A minibinder against molybdenum cofactor guanylyltransferase

The binder covers a patch of loops and adjoining helices on molybdenum cofactor guanylyltransferase from Pseudomonadota. Prolines and aliphatic side chains give this surface its nonpolar character, and among them lie acidic residues, arginines, a histidine and exposed loop backbone. The binder, an 86-residue miniprotein, meets the patch with its second and third helices. All structures and outcomes here are computed, a model's assessment of binding rather than measurements.

Target sequence: MEIATRDITGVILAGGRGSRLGGADKGLVPLRGRPLVEYAIDALRPQVGALLISANRHRDIYASYGYPVIADVMGDYDGPLAGMLSAMRAAGTAYILTTPCDAPSIPADLARRLAEALVSNNAVASAVSLQGSLQPVFALLRCSLAGDLEKCLKQGERGAGEWLRRHHVVPVDFSGATGEFVNINTPQELLAQQHYG

Starting binder sequence: SELEELKEAAKKVKEELEELLKEGAENPSEEASKLISKYLLPRWKKARELAARGEISDEEFMQFMKVLVKAVDEVSEMVEAYRRRR

In silico complex, binder last:
Amino acid sequence: MEIATRDITGVILAGGRGSRLGGADKGLVPLRGRPLVEYAIDALRPQVGALLISANRHRDIYASYGYPVIADVMGDYDGPLAGMLSAMRAAGTAYILTTPCDAPSIPADLARRLAEALVSNNAVASAVSLQGSLQPVFALLRCSLAGDLEKCLKQGERGAGEWLRRHHVVPVDFSGATGEFVNINTPQELLAQQHYG
Amino acid sequence: SELEELKEAAKKVKEELEELLKEGAENPSEEASKLISKYLLPRWKKARELAARGEISDEEFMQFMKVLVKAVDEVSEMVEAYRRRR
Repeated sequence: MEIATRDITGVILAGGRGSRLGGADKGLVPLRGRPLVEYAIDALRPQVGALLISANRHRDIYASYGYPVIADVMGDYDGPLAGMLSAMRAAGTAYILTTPCDAPSIPADLARRLAEALVSNNAVASAVSLQGSLQPVFALLRCSLAGDLEKCLKQGERGAGEWLRRHHVVPVDFSGATGEFVNINTPQELLAQQHYG
Repeated sequence: SELEELKEAAKKVKEELEELLKEGAENPSEEASKLISKYLLPRWKKARELAARGEISDEEFMQFMKVLVKAVDEVSEMVEAYRRRR
């Protein structure tokens, strides 16, 4: 069995706060003249059949990129699970592939490697792993998980890694990717990224 | 400057929204979004174009972005405050 790109909706998770960068929305912070979300869009769009942006603030700004913007229907912004649920419900495809909005170096083979691992293991979820550390915001998920995710959120669960592990997520090692998966969280990190451009 | 034009656009959005809310807006969120699209998003588009061409620095664009998101947040608070008073 094989998962085609048309069966995947890419989801950029833009619900976080930019507190380390003076309260700015992390997706809108520039790197080399471009907001970080544009790097994520450019990297993810060729790997998926459709694209959504999950944002609870500044939705008019994100909508200006021409992709549907969805908001969480559940009121807790402390983690990615609410955005994942809303995306699963809004997607017209069997799978979603989530990424954060502030990762400027998403690999071009992200969807392929996550899909191959998911199929090879007959799994419902796969996610990036870096040196044994699961990265739950980089995940390929069956949208059929939405019912269980909603139940868990209503019962107070907020930990994406814990939820994914309960569903036997397949970790996929990207540790050999120099410079990839760097999130911009401080001015020093932003300057380091500009020097690689 | 683009930053000064953005500050003027933000002031215009707030002034027009305040007048609409005094008149009793039926859908204040929709009116706010229309004003953001009319006055702020063209400034956002222009600033992105200038930044992509290197005509403004990343530092200048960061200041522009901070003013923009603050303006959008202030508009959202005006709508929420209006709803709380009703």

Each trial alters the parent sequence, meaning the best design so far, and is compared with it.

1. The mutation is D to Q at position 73, in the binder's third helix, where the aspartate forms a salt bridge with target R57 and a hydrogen bond with target H58. The variant is strongly disfavored by the calculation and is dropped. The model cannot place it reliably. Glutamine can still form hydrogen bonds, so the lost charge or the extra length may be responsible.

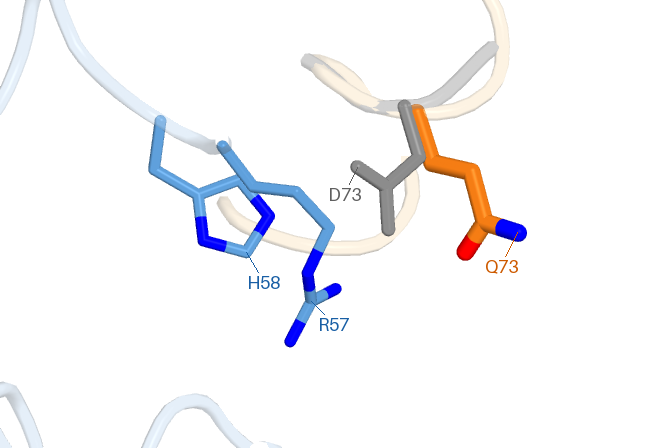
D to Q at position 73, laid onto the parent's pose, with the old side chain gray, the new one orange and target R57 and H58 blue. In every panel, a dashed line is a polar contact in that particular model; some don't hold up in repeat predictions, and the text doesn't count them.

2. Two mutations come together: A to G at position 52 and D to K at position 58. Binder A52 only grazes target G33, while binder D58 lies against target R32 and hydrogen-bonds to target Q194 and the backbone of R32 and G33. The pair comes out far behind in the prediction, and the parent sequence stands. No dependable binding mode emerges. Lysine cannot accept hydrogen bonds as a carboxylate does, and glycine may loosen the second helix, so either could contribute.

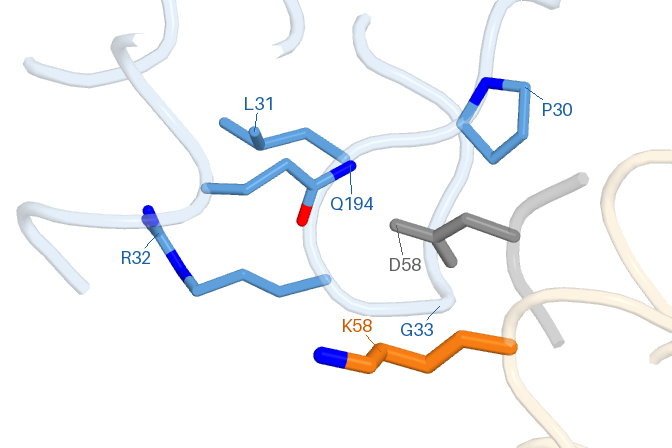
D to K at position 58, with target P30, L31, R32, G33 and Q194.

3. R to V at position 48 replaces a second-helix arginine that pairs with target E38. The variant is much less likely to bind, by the model, and is discarded. Its placement is uncertain, but a short, uncharged valine cannot make that salt bridge, which probably explains the loss.

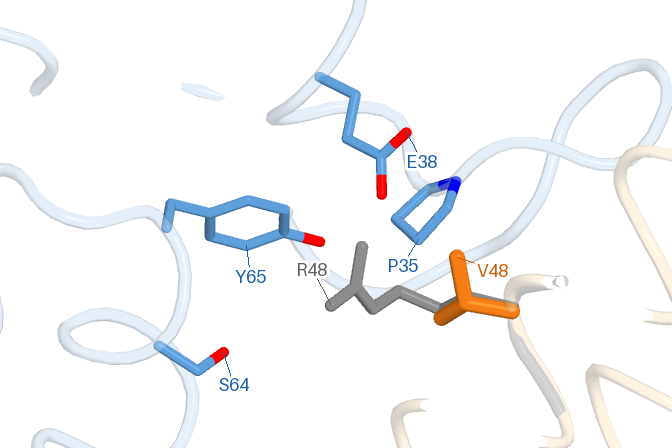
R to V at position 48, laid onto the parent's pose beside target P35, E38, S64 and Y65.

4. This trial combines E to K at position 5 with S to E at position 33. Binder E5, in the first helix, has no consistent partner on the target, whereas binder S33 hydrogen-bonds to target D60. The calculation disfavors the pair, and neither is kept. The modelled complex is unreliable. Repulsion between the new glutamate and target D60 is plausible, although the two mutations are not separated.

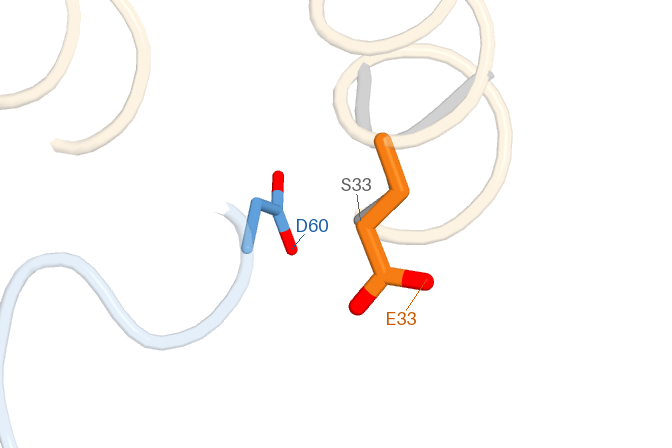
S to E at position 33, with target D60.

5. The mutations are D to E at position 58 and M to N at position 62. Binder D58 engages target R32, G33 and Q194, and binder M62 rests on target V29 and P30. The variant comes out ahead in the prediction and becomes the parent sequence. Binder E58 touches target R32 without the former hydrogen bonds, and binder N62 sits against target P30. Binder M65 gains target P30 and P35, binder V69 gains target L28, and binder A51 leaves target G33. This repacking of the third helix may account for the gain, but neither mutation can be credited alone.

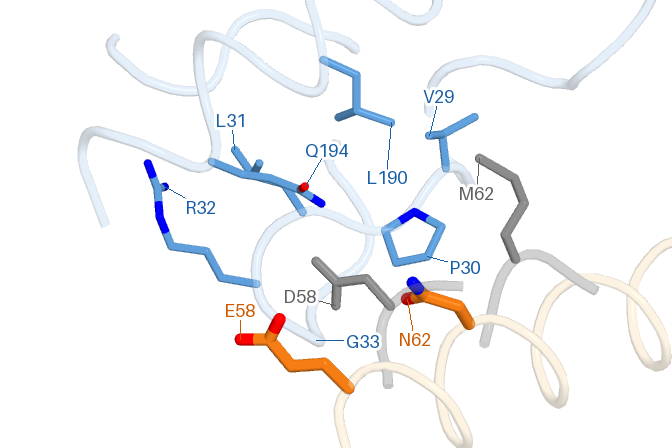
D to E at position 58 and M to N at position 62, with target V29 through G33, L190 and Q194.

6. R to K at position 48 accompanies E to D at position 58. Binder R48 pairs with target E38 and leans on target Y65, while binder E58 touches target R32. The calculation strongly disfavors the combination, leaving the parent sequence unchanged. The model finds no trustworthy arrangement. Since aspartate already fits position 58 in the starting design, suspicion falls on lysine, which keeps the charge but lacks arginine's reach and flat guanidinium group.

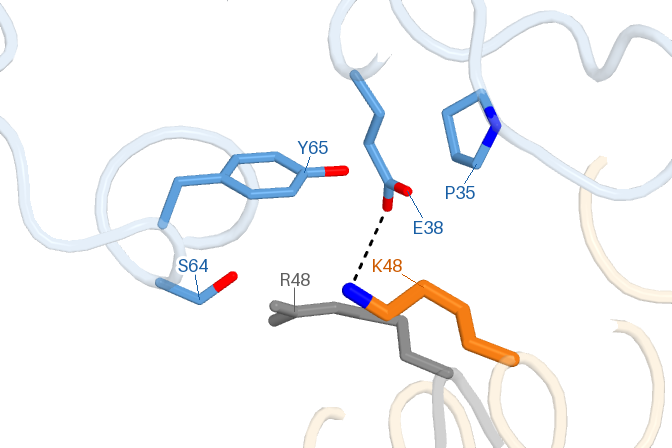
R to K at position 48, with target P35, E38, S64 and Y65.

7. The mutations are S to V at position 29 and M to R at position 65. Binder S29 makes no lasting target contact, and binder M65 covers target P30 and P35. The variant falls far behind in the prediction and is set aside. It docks differently: binder V29 meets target H195 and Y196, while binder R65 lies against target E180 and I184 and hydrogen-bonds to the backbone of target V182. A charge may be unwelcome on the original nonpolar patch, though the valine could also encourage the move.

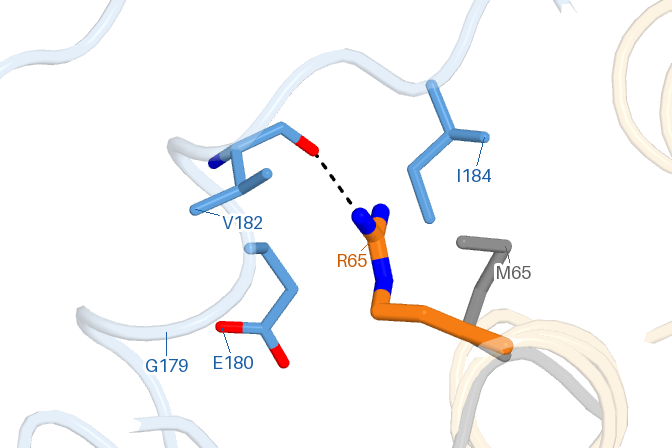
M to R at position 65, with the parent laid onto the new pose near target G179, E180, V182 and I184.

8. This trial joins E to D at position 58 with V to H at position 72. Binder E58 touches target R32, and binder V72 sits against target H58 and I61. The variant is more likely to bind, by the model, and both mutations enter the parent sequence. Binder D58 still touches target R32. Binder H72 keeps the valine's partners and adds a hydrogen bond to target D60, so its ring may help by supplying both packing surface and a polar edge.

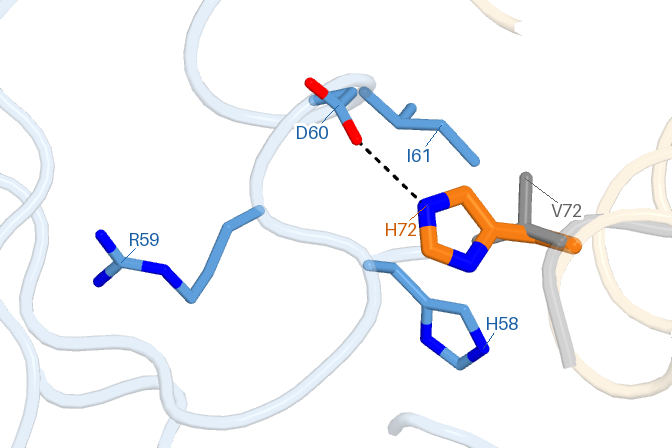
V to H at position 72, with target H58, R59, D60 and I61.

9. F to I at position 61 comes with D to A at position 73. Binder F61 spans target P30, G33 and P35, and binder D73 hydrogen-bonds to target H58. The pair is heavily disfavored by the calculation and is not retained. Its contacts cannot be assigned with confidence. Alanine gives up the hydrogen bond, and beta-branched isoleucine may fit the helix or the target loop poorly.

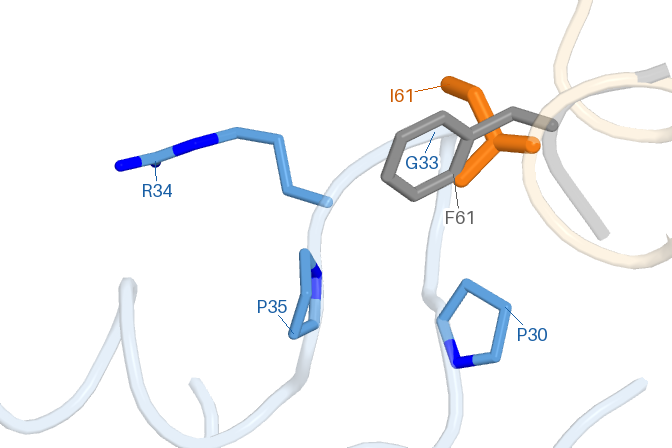
F to I at position 61, laid onto the parent's pose beside target P30, G33, R34 and P35.

10. The mutations are D to Q at position 58 and F to N at position 61. Binder D58 contacts target R32, and binder F61 covers target P30, G33 and P35. By the model, the variant is far less likely to bind, so the parent sequence stays. Binder Q58 still meets target R32, while binder N61 touches and hydrogen-bonds to target G33 but loses the prolines. Binder R48 leaves target Y65 and approaches the like charge of target R34. Lost nonpolar packing and added repulsion probably outweigh the new hydrogen bond.

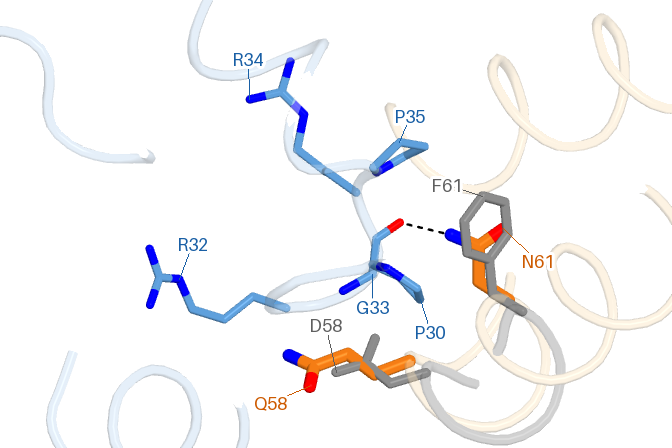
F to N at position 61 and D to Q at position 58, with target P30 and R32 through P35.

11. F to L at position 61 replaces the ring that lies across target P30, G33 and P35. The calculation favors this variant, which becomes the parent sequence. Binder L61 touches only target P30, and the binder shifts: its L41, R48 and A51 gain target I61, P35 and G33, respectively. Binder W44 loses target I61 and S64, and binder R48 loses target Y65. Leucine may let the helices settle better, being smaller than phenylalanine, nonpolar unlike asparagine, and free of isoleucine's beta branch.

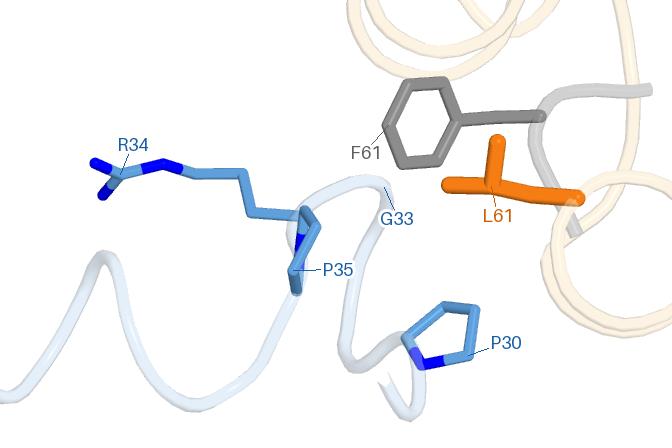
F to L at position 61, with target P30, G33, R34 and P35.

12. The mutation is D to E at position 58. The aspartate now nestles against target P30, L31 and R32, hydrogen-bonding to target Q194 and the backbone of R32 and G33. Glutamate comes out behind in the prediction, and aspartate is kept. Binder E58 still reaches target Q194, but its backbone partners become target L31 and R32. Contacts also rearrange elsewhere, with binder H72 losing its bond to the backbone of target D60. The shorter acid seems to fit this loop better, hinting that binder N62 drives the gain in trial 5, although the surrounding sequence differs.

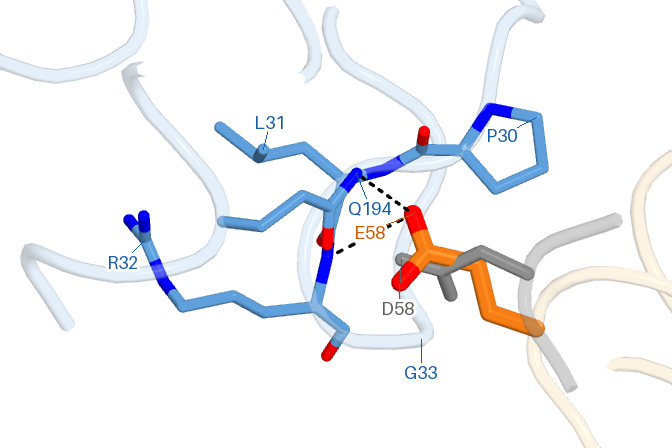
D to E at position 58, with target P30, L31, R32, G33 and Q194.

13. H to V at position 72 replaces a histidine that rests on target H58 and I61 and hydrogen-bonds to the side chain and backbone of target D60. The variant is less likely to bind, by the model, so histidine remains. Valine preserves the packing but not the hydrogen bonds, which supports a role for histidine's polar contact in trial 8.

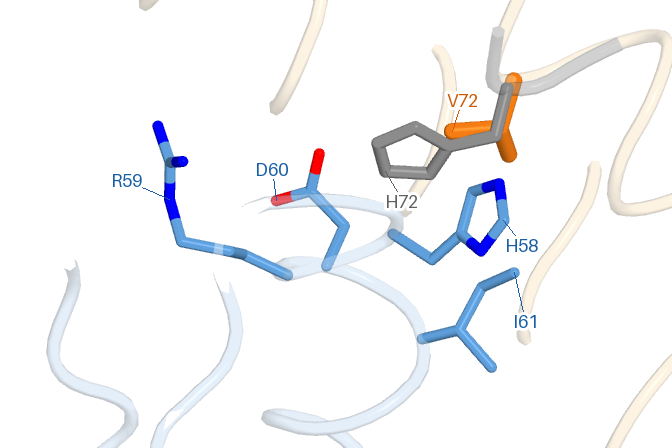
H to V at position 72, with target H58, R59, D60 and I61.

14. The mutations are L to F at position 68 and V to M at position 69, where the old residues touch target I61 and H58, respectively. The pair finishes far behind in the prediction and is dropped. The model offers no convincing complex. Both replacements are larger, so crowding is possible, but there are no reliable contacts to confirm it.

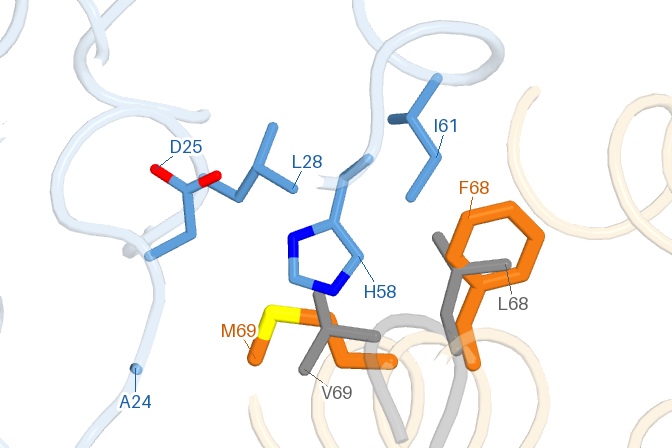
L to F at position 68 and V to M at position 69, with target A24, D25, L28, H58 and I61.

15. L to V at position 41 changes a second-helix leucine that contacts target I61. The variant comes out about level in the prediction, and the parent sequence is retained. Valine merely brushes target D60 and S64, while binder W44 and R48 regain target I61 and Y65. These gains may offset the losses, which include binder H72's bond to the backbone of target D60.

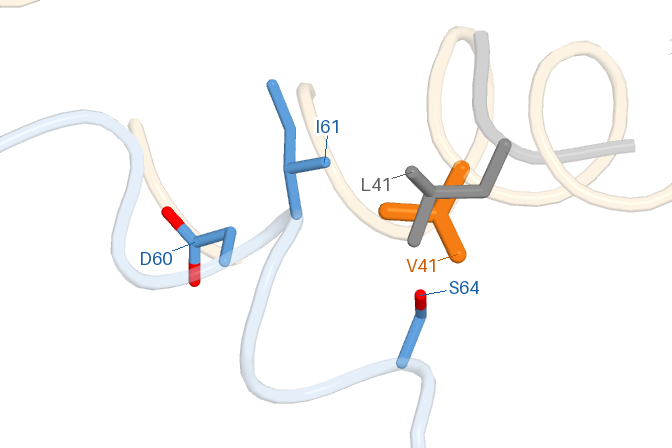
L to V at position 41, with target D60, I61 and S64.

The best design overall comes from trial 11. It differs from the start by F to L at position 61, M to N at position 62 and V to H at position 72. It is far ahead of the start in the prediction, and its interface is modelled with confidence.

Final binder sequence: SELEELKEAAKKVKEELEELLKEGAENPSEEASKLISKYLLPRWKKARELAARGEISDEELNQFMKVLVKAHDEVSEMVEAYRRRR

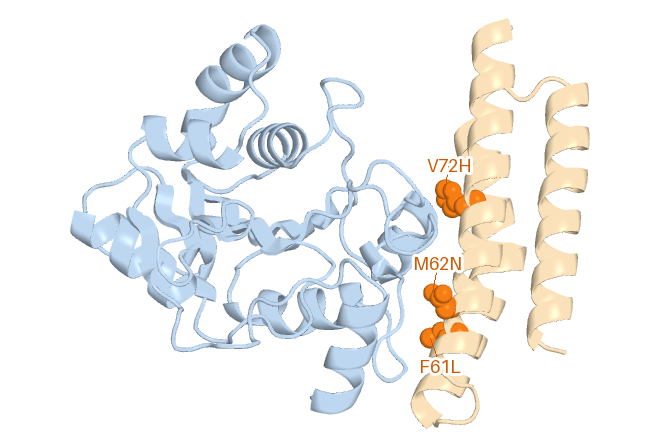
The final complex, with the target pale blue, the binder pale orange and the side chains that differ from the start as orange spheres.

Against this target, the predictions favor nonpolar packing along the binder's third helix, bracketed by polar anchors. Binder L61 and the compact, polar N62 sit on target P30, binder M65 covers target A24, L28 and V29, and binder L68 and V69 meet target I61 and H58. The preferred anchors are aspartate at position 58 for the target's loop backbone, histidine at 72 for target D60, and aspartate at 73 for target H58. On the second helix, the model favors arginine at 48 opposite target E38 and tolerates leucine or valine at 41.

The predictions argue against removing the charge at binder position 48 or 73, or lengthening the acid at 58 in the final design. With less certainty, because the mutations come in pairs, they also discourage an acid facing target D60, a positive charge at binder position 58 or 65, a polar or beta-branched residue at 61, and added bulk at 68 and 69.